Designing a nanobody against an Arthrobacter MarR family regulator

The target, a DNA-binding transcriptional regulator of the MarR family: MPMGYWVRRLDASLQAQLDSTLARVHLSRRQWQVLDTLSAAPVTPAEIRDALRPFNAADGGGGQERDLAALVRRGLVLLLDDRLALTEAGSALRSEAAGLVEAARRELTAGIGADEYSIAVSVLERMSNNADRLASR

The starting nanobody: QVQLVESGGGLVQAGGTLKLSCAASGSLSNFLIMAWYRQAPGKQRELVASILSTGSTNYADSVKGRFTISKDNAENTLYLRMNSLKPEDTAVYYCKALRREFFGSVEYWGQGTQVTVSS

The site is mostly helical. The binder's CDR3 reaches target L14, L18, W32, D36, R105 and Y117, while CDR1, CDR2 and nearby framework residues meet target T37, A40, A41, V43, E47 and R83. Numbering runs sequentially along each chain, without an antibody scheme, and residues are the binder's unless marked as the target's. All structures and binding effects here are predicted by a model, and none has been measured.

What does L98→N do in CDR3? It is predicted to be beneficial, and this mutant becomes the baseline, the design on which further replacements are made. Both side chains rest against target A40, but K96 moves its hydrogen bond from the backbone of target S39 to that of A40, and E101 stops packing against target Y117. A small amide may suit this spot beside polar backbone groups, though the contacts offer no clear cause.

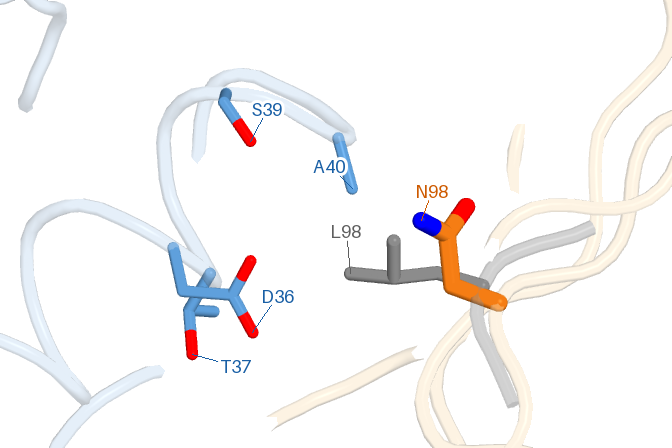
L98→N near target D36, T37, S39 and A40, with the old side chain gray, the new one orange and target residues blue. These views use one predicted model apiece and draw its polar contacts as dashes; a bond that most other predictions lack is treated as absent in the text.

How do S105→R and V106→A fare together in CDR3? They are computed to be strongly unfavorable. In the baseline, S105 hydrogen-bonds to target D36 through both backbone and side chain, while V106 only grazes target R105. The mutant cannot be placed reliably on the target, so disruption at target D36 is only a plausible guess.

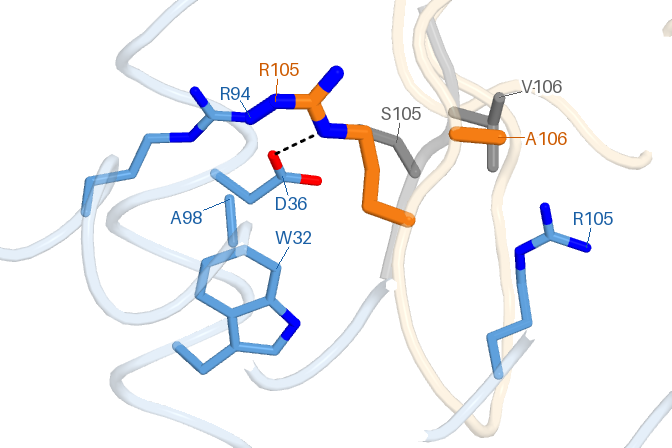
S105→R and V106→A beside target W32, D36, R94 and R105.

What follows from F103→L in CDR3? This replacement is expected to hurt. Phenylalanine lies in a largely hydrophobic patch of target L14, Q17, L18, V101, A104 and L108. Leucine keeps the backbone hydrogen bond to target W32 and adds contact with target R105, but loses target L14, Q17 and L108. In this baseline, it seems to fill the patch less well.

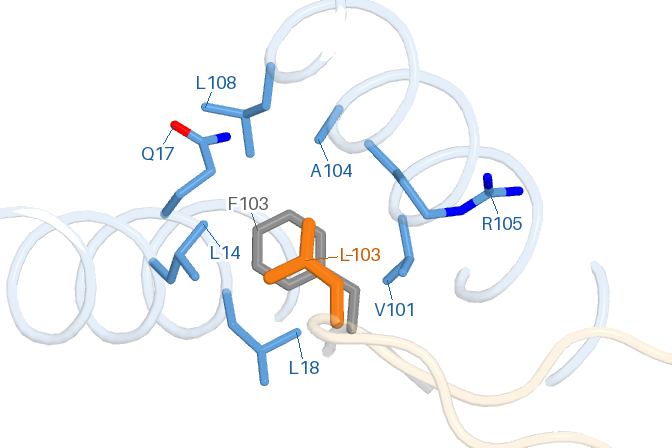
F103→L among target L14, Q17, L18, V101, A104 and L108.

Suppose N58→F in CDR2 joins F102→E, S105→Y and V106→D in CDR3: what happens? The set is predicted to be deleterious. F58 lies against target P42 and R83 but loses the hydrogen bond to the latter, and Y105 keeps the backbone bond to target D36 without the side-chain bond. E102 puts a charge against hydrophobic target L14. Together these changes may outweigh the new salt bridge from D106 to target R105.

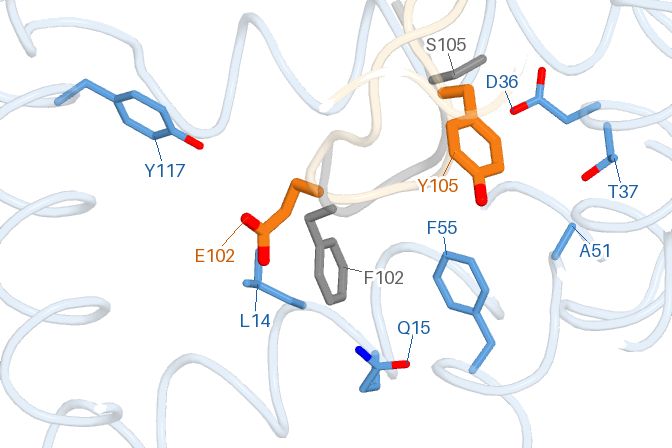
F102→E and S105→Y with target L14, D36 and Y117.

What about N58→Q in CDR2 with F102→N, F103→V and G104→F in CDR3? The result is computed to be highly unfavorable, and no dependable bound arrangement emerges. The mutant removes both aromatic rings that meet target L14 and adds bulk at a glycine whose backbone bonds to target R105. It also alters the partner of target R83, so blame cannot be assigned to one replacement.

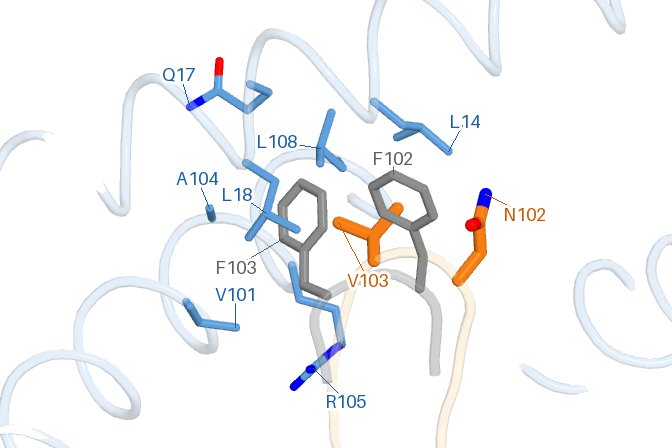
F103→V and F102→N laid onto the earlier design's pose, near target L14, L18, V101 and L108.

Does E101→Y in CDR3 help or hurt? It is expected to hurt. Glutamate accepts a hydrogen bond from target Y117, whereas the new tyrosine hardly reaches that residue, and I33 also loses contact with target A41. The likely cost is giving up a polar contact without gaining firm packing in return.

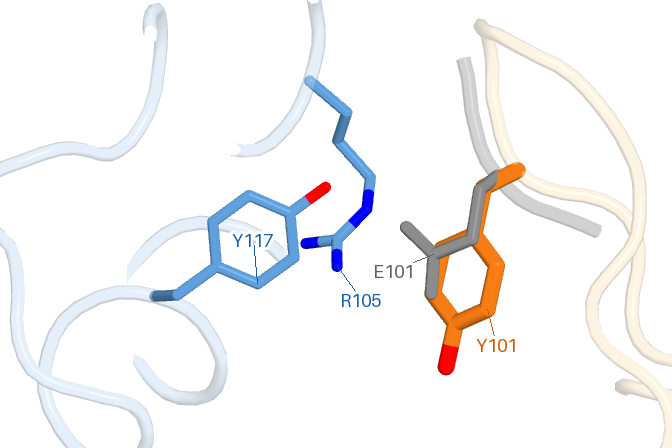
E101→Y beside target R105 and Y117.

What is the effect of R99→L in CDR3? It is predicted to be neutral, and the baseline stays. Neither side chain makes lasting contact with the target, which probably explains the tolerance. Elsewhere, S27 gains a hydrogen bond to target E125 and T54 meets target A51, while N58 stops packing against target R83.

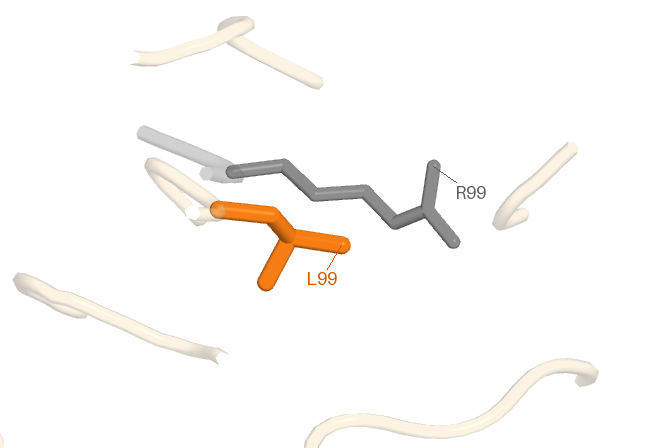
R99→L, with no target residue close enough to be drawn.

How does V106→I in CDR3 compare with the baseline? It is expected to make little difference and is not kept. The extra carbon turns a glancing touch on target R105 into packing, but that closer fit apparently adds little.

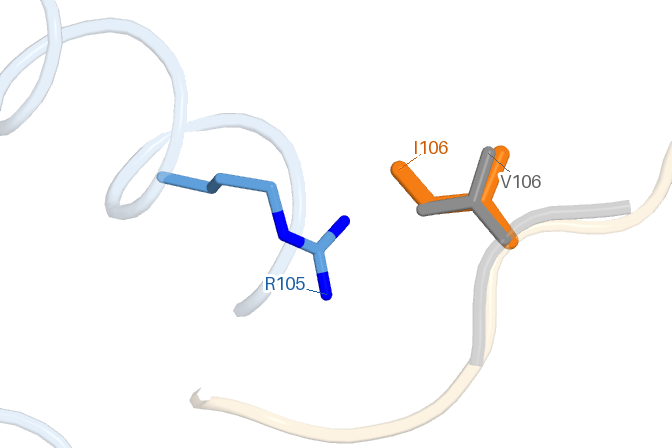
V106→I next to target R105.

And S50→A in CDR2? The prediction is neutral, so serine remains. Both residues only brush target A41, and although N58 loses its packing against target R83, the serine hydroxyl seems to contribute little to this interface.

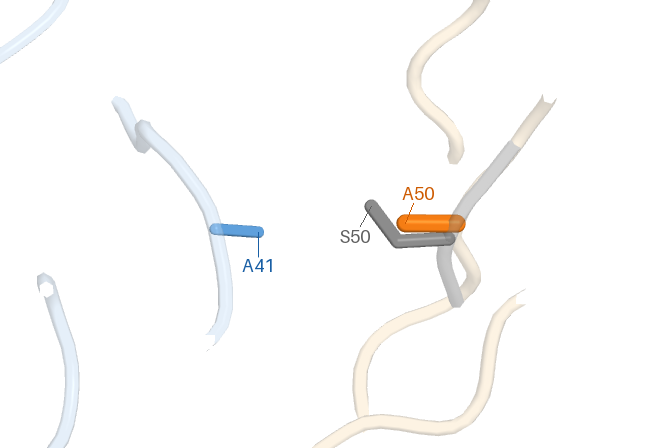
S50→A next to target A41.

What comes of L52→G, S56→P and T57→D in CDR2, plus G104→V in CDR3? This mutant is computed to be unfavorable. G52 loses leucine's packing against target V43 and E47, and P56 scarcely reaches the latter. V104 trades a backbone hydrogen bond to target R105 for contact with target V101. The binder shifts, and new links from T54 to target D50 and R100 to target D36 apparently fail to compensate.

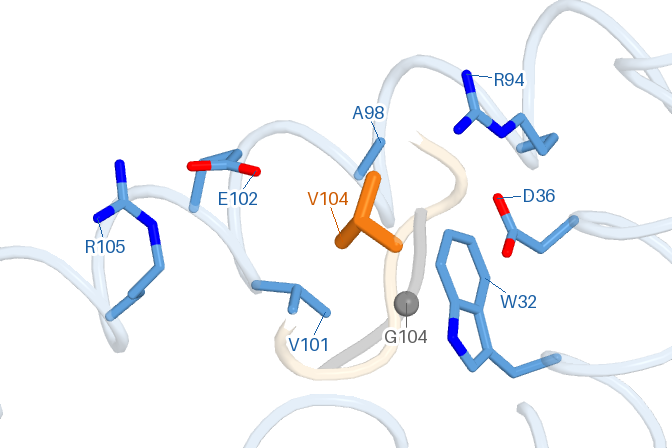
G104→V among target W32, D36, V101 and R105.

How does E101→Y behave alongside V106→R in CDR3? The pair is predicted to be deleterious. Y101 loses the hydrogen bond to target Y117 and finds no stable partner. R106 lies against target R105, bringing two positive charges together with no salt bridge to offset them. Either change could contribute.

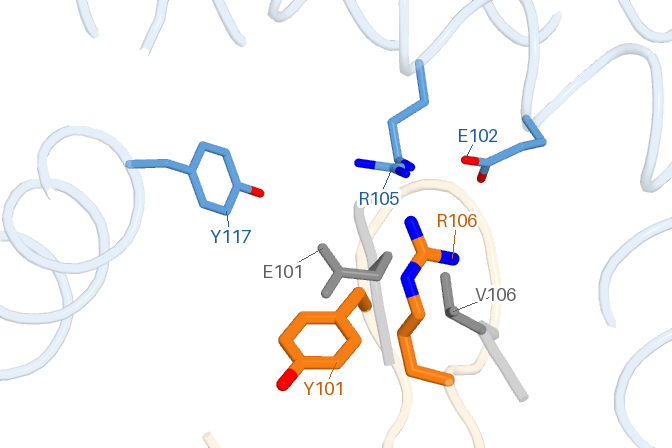
V106→R and E101→Y with target E102, R105 and Y117.

What if L32→I in CDR1 accompanies N98→G, F102→I and F103→L in CDR3? This is expected to hurt badly. Position 32 moves from target T37 to target F55, G98 loses contact with target A40, and K96 loses its bond to that residue's backbone. I102 and L103 still reach the hydrophobic patch, so loosening around target A40 may matter, though the replacements cannot be separated.

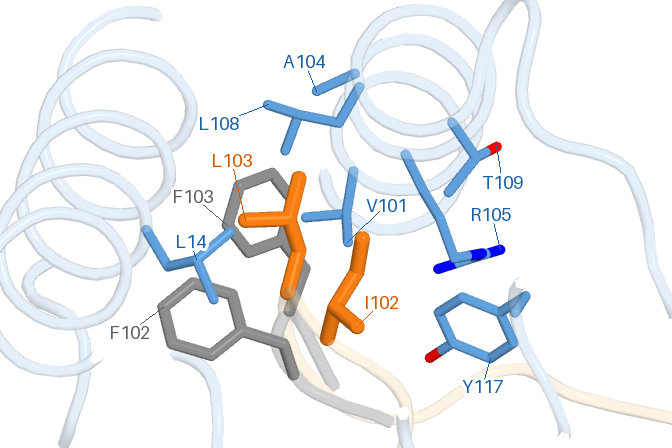
F103→L and F102→I near target L14, R105, L108 and Y117.

Where does F31→L in CDR1 lead when combined with N98→L, F103→L and V106→E in CDR3? The combination is computed to be strongly unfavorable. Position 31 stays off the target, and restoring L98 undoes the earlier gain, with K96 losing its bond to target A40. L103 gives up target L14, Q17 and V101. E106 forms a salt bridge with target R105 but sits near the like charge of target E102, which may offset it.

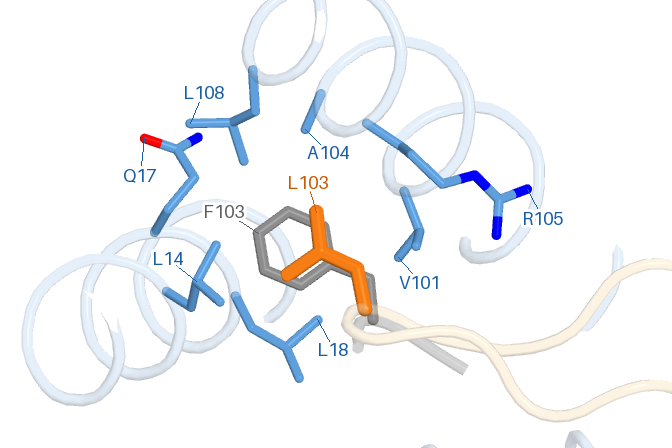
F103→L with target L14, L18, A104, R105 and L108.

What does S105→R do alone? It is predicted to be severely deleterious, again leaving no reliable placement, so this replacement does the damage without V106→A. Arginine might seem a good partner for acidic target D36, but it probably cannot reproduce serine's short hydrogen bond. Since tyrosine here still allowed a placement, charge near target R94 may matter as well as size.

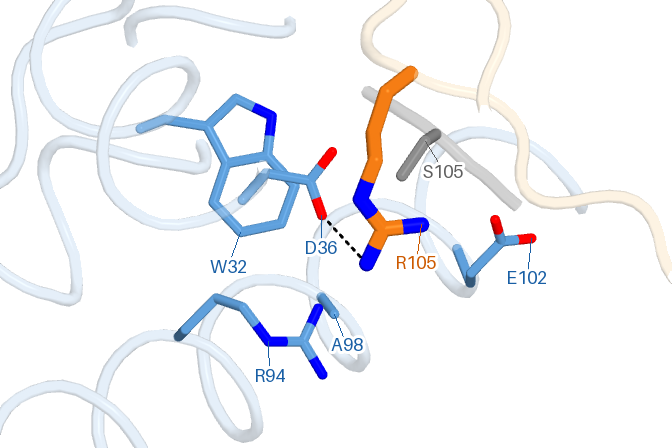
S105→R among target W32, D36, R94, A98 and E102.

How does I33→A in CDR1 combine with F103→L in CDR3? The pair is computed to be favorable and becomes the baseline. A33 keeps target A40 but releases target A41, while L103 retains target L14, L18 and the backbone bond to target W32. L32 now meets target A40, K96 bonds to target S39 again, and E101 packs against target Y117. Because F103→L alone was unfavorable, I33→A makes the difference in this pairing, perhaps by letting the binder settle differently around target A40.

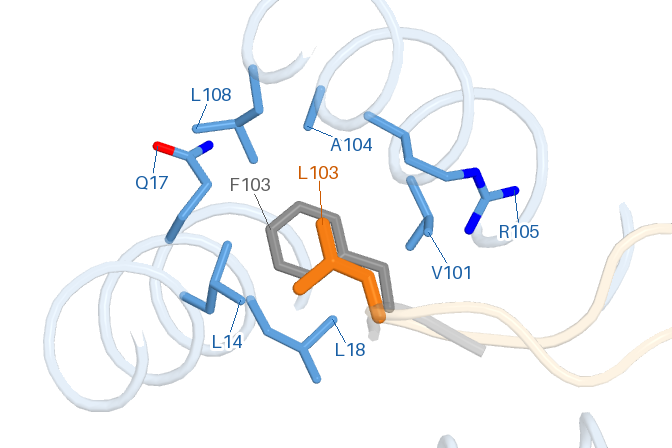
F103→L beside target L14, Q17, L18 and V101.

What results from F31→I in CDR1 with E101→Y, S105→T and V106→R in CDR3? The set is expected to help, and all four enter the baseline. T105 preserves both hydrogen bonds to target D36, adds packing there, and makes a backbone bond to target R105 as G104 loses its own. R106 remains near target R105 but now forms a salt bridge with target E102. Y101 lacks glutamate's hydrogen bond yet lies against target R105 and Y117, and I31 has no stable contact. These surroundings may explain why a previously unfavorable pair is accommodated, but no single replacement can take the credit.

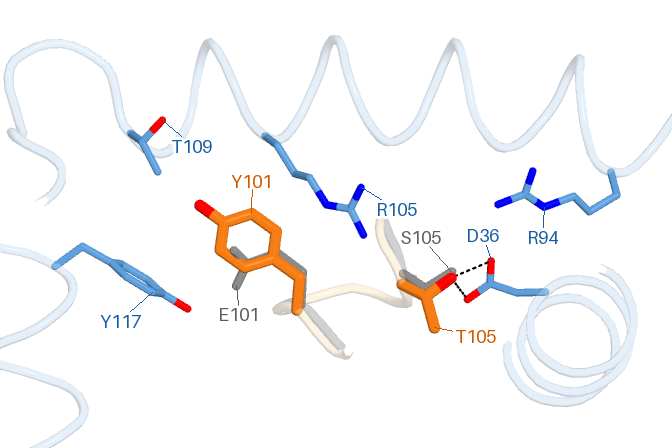
S105→T and E101→Y with target D36, R94, R105 and Y117.

What happens with S50→Y and L52→Y in CDR2? They are predicted to be highly deleterious. Y50 gains packing against target A41 and P42, plus hydrogen bonds to target P42 and R83. However, L47 and N58 lose target P42, N58 loses its bond to target R83, and Y52 keeps target V43 but loses target E47. The large rings appear to displace contacts worth more than those they add.

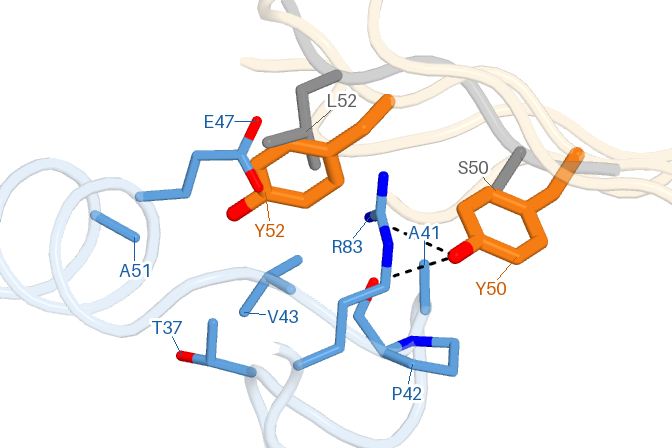
L52→Y and S50→Y near target A41, P42, V43, E47 and R83.

How do G104→P and T105→S affect CDR3? They are expected to hurt greatly. Proline adds contact with target W32, A98, V101 and E102, and serine still bonds to target D36, though without threonine's packing. Meanwhile Y101 loses target R105 and Y117, and the backbones at positions 102 and 105 lose their bonds to target R105. Serine served in earlier baselines, so a loop distorted by rigid proline is the likelier, though unproven, cause.

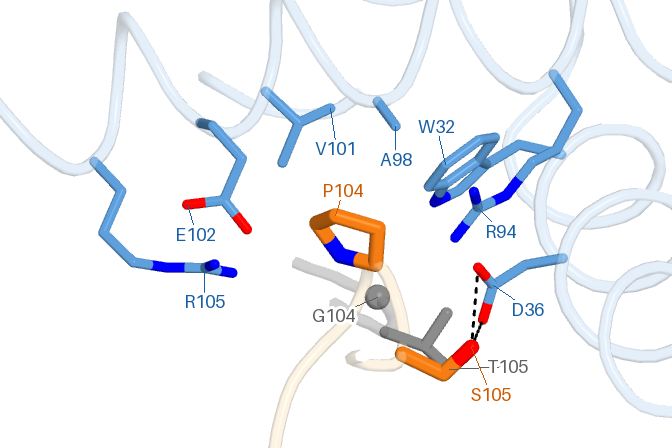
T105→S and G104→P among target W32, D36, R94, V101 and R105.

The best design carries F31→I, I33→A, L98→N, E101→Y, F103→L, S105→T and V106→R, and is computed to be far more favorable than the start. Its sequence is: QVQLVESGGGLVQAGGTLKLSCAASGSLSNILAMAWYRQAPGKQRELVASILSTGSTNYADSVKGRFTISKDNAENTLYLRMNSLKPEDTAVYYCKANRRYFLGTREYWGQGTQVTVSS

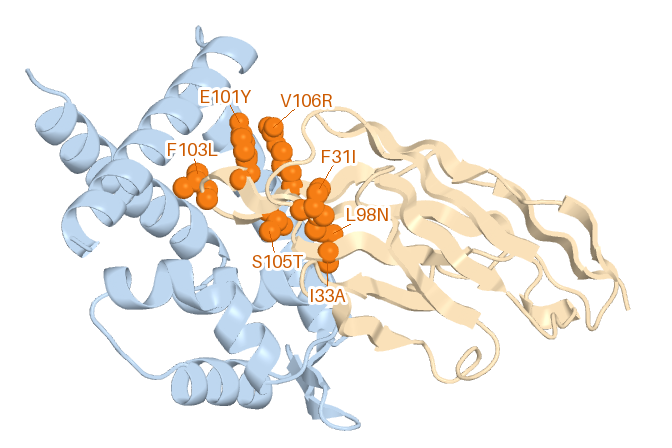
The final complex, with the target pale blue, the binder pale orange and side chains that differ from the start as orange spheres.

The predictions favor a CDR3 that offers hydrophobic side chains, F102 and L103, to the patch around target L14 and L18, with backbone hydrogen bonds to target R105 and W32. Position 105 does best with a small hydroxyl residue, threonine or serine, facing target D36. Around target A40, the favored residues are a small A33 and a polar N98, with K96 bonding to the nearby target backbone. In CDR2, L52 covers target V43 and E47, while N58 bonds to target R83.

The predictions argue against arginine at position 105 and, from combined mutants only, against replacing G104, making position 102 polar, or putting tyrosines at both 50 and 52. L103, Y101 and R106 depend on context, so they are best kept with the replacements that accompany them in the final design.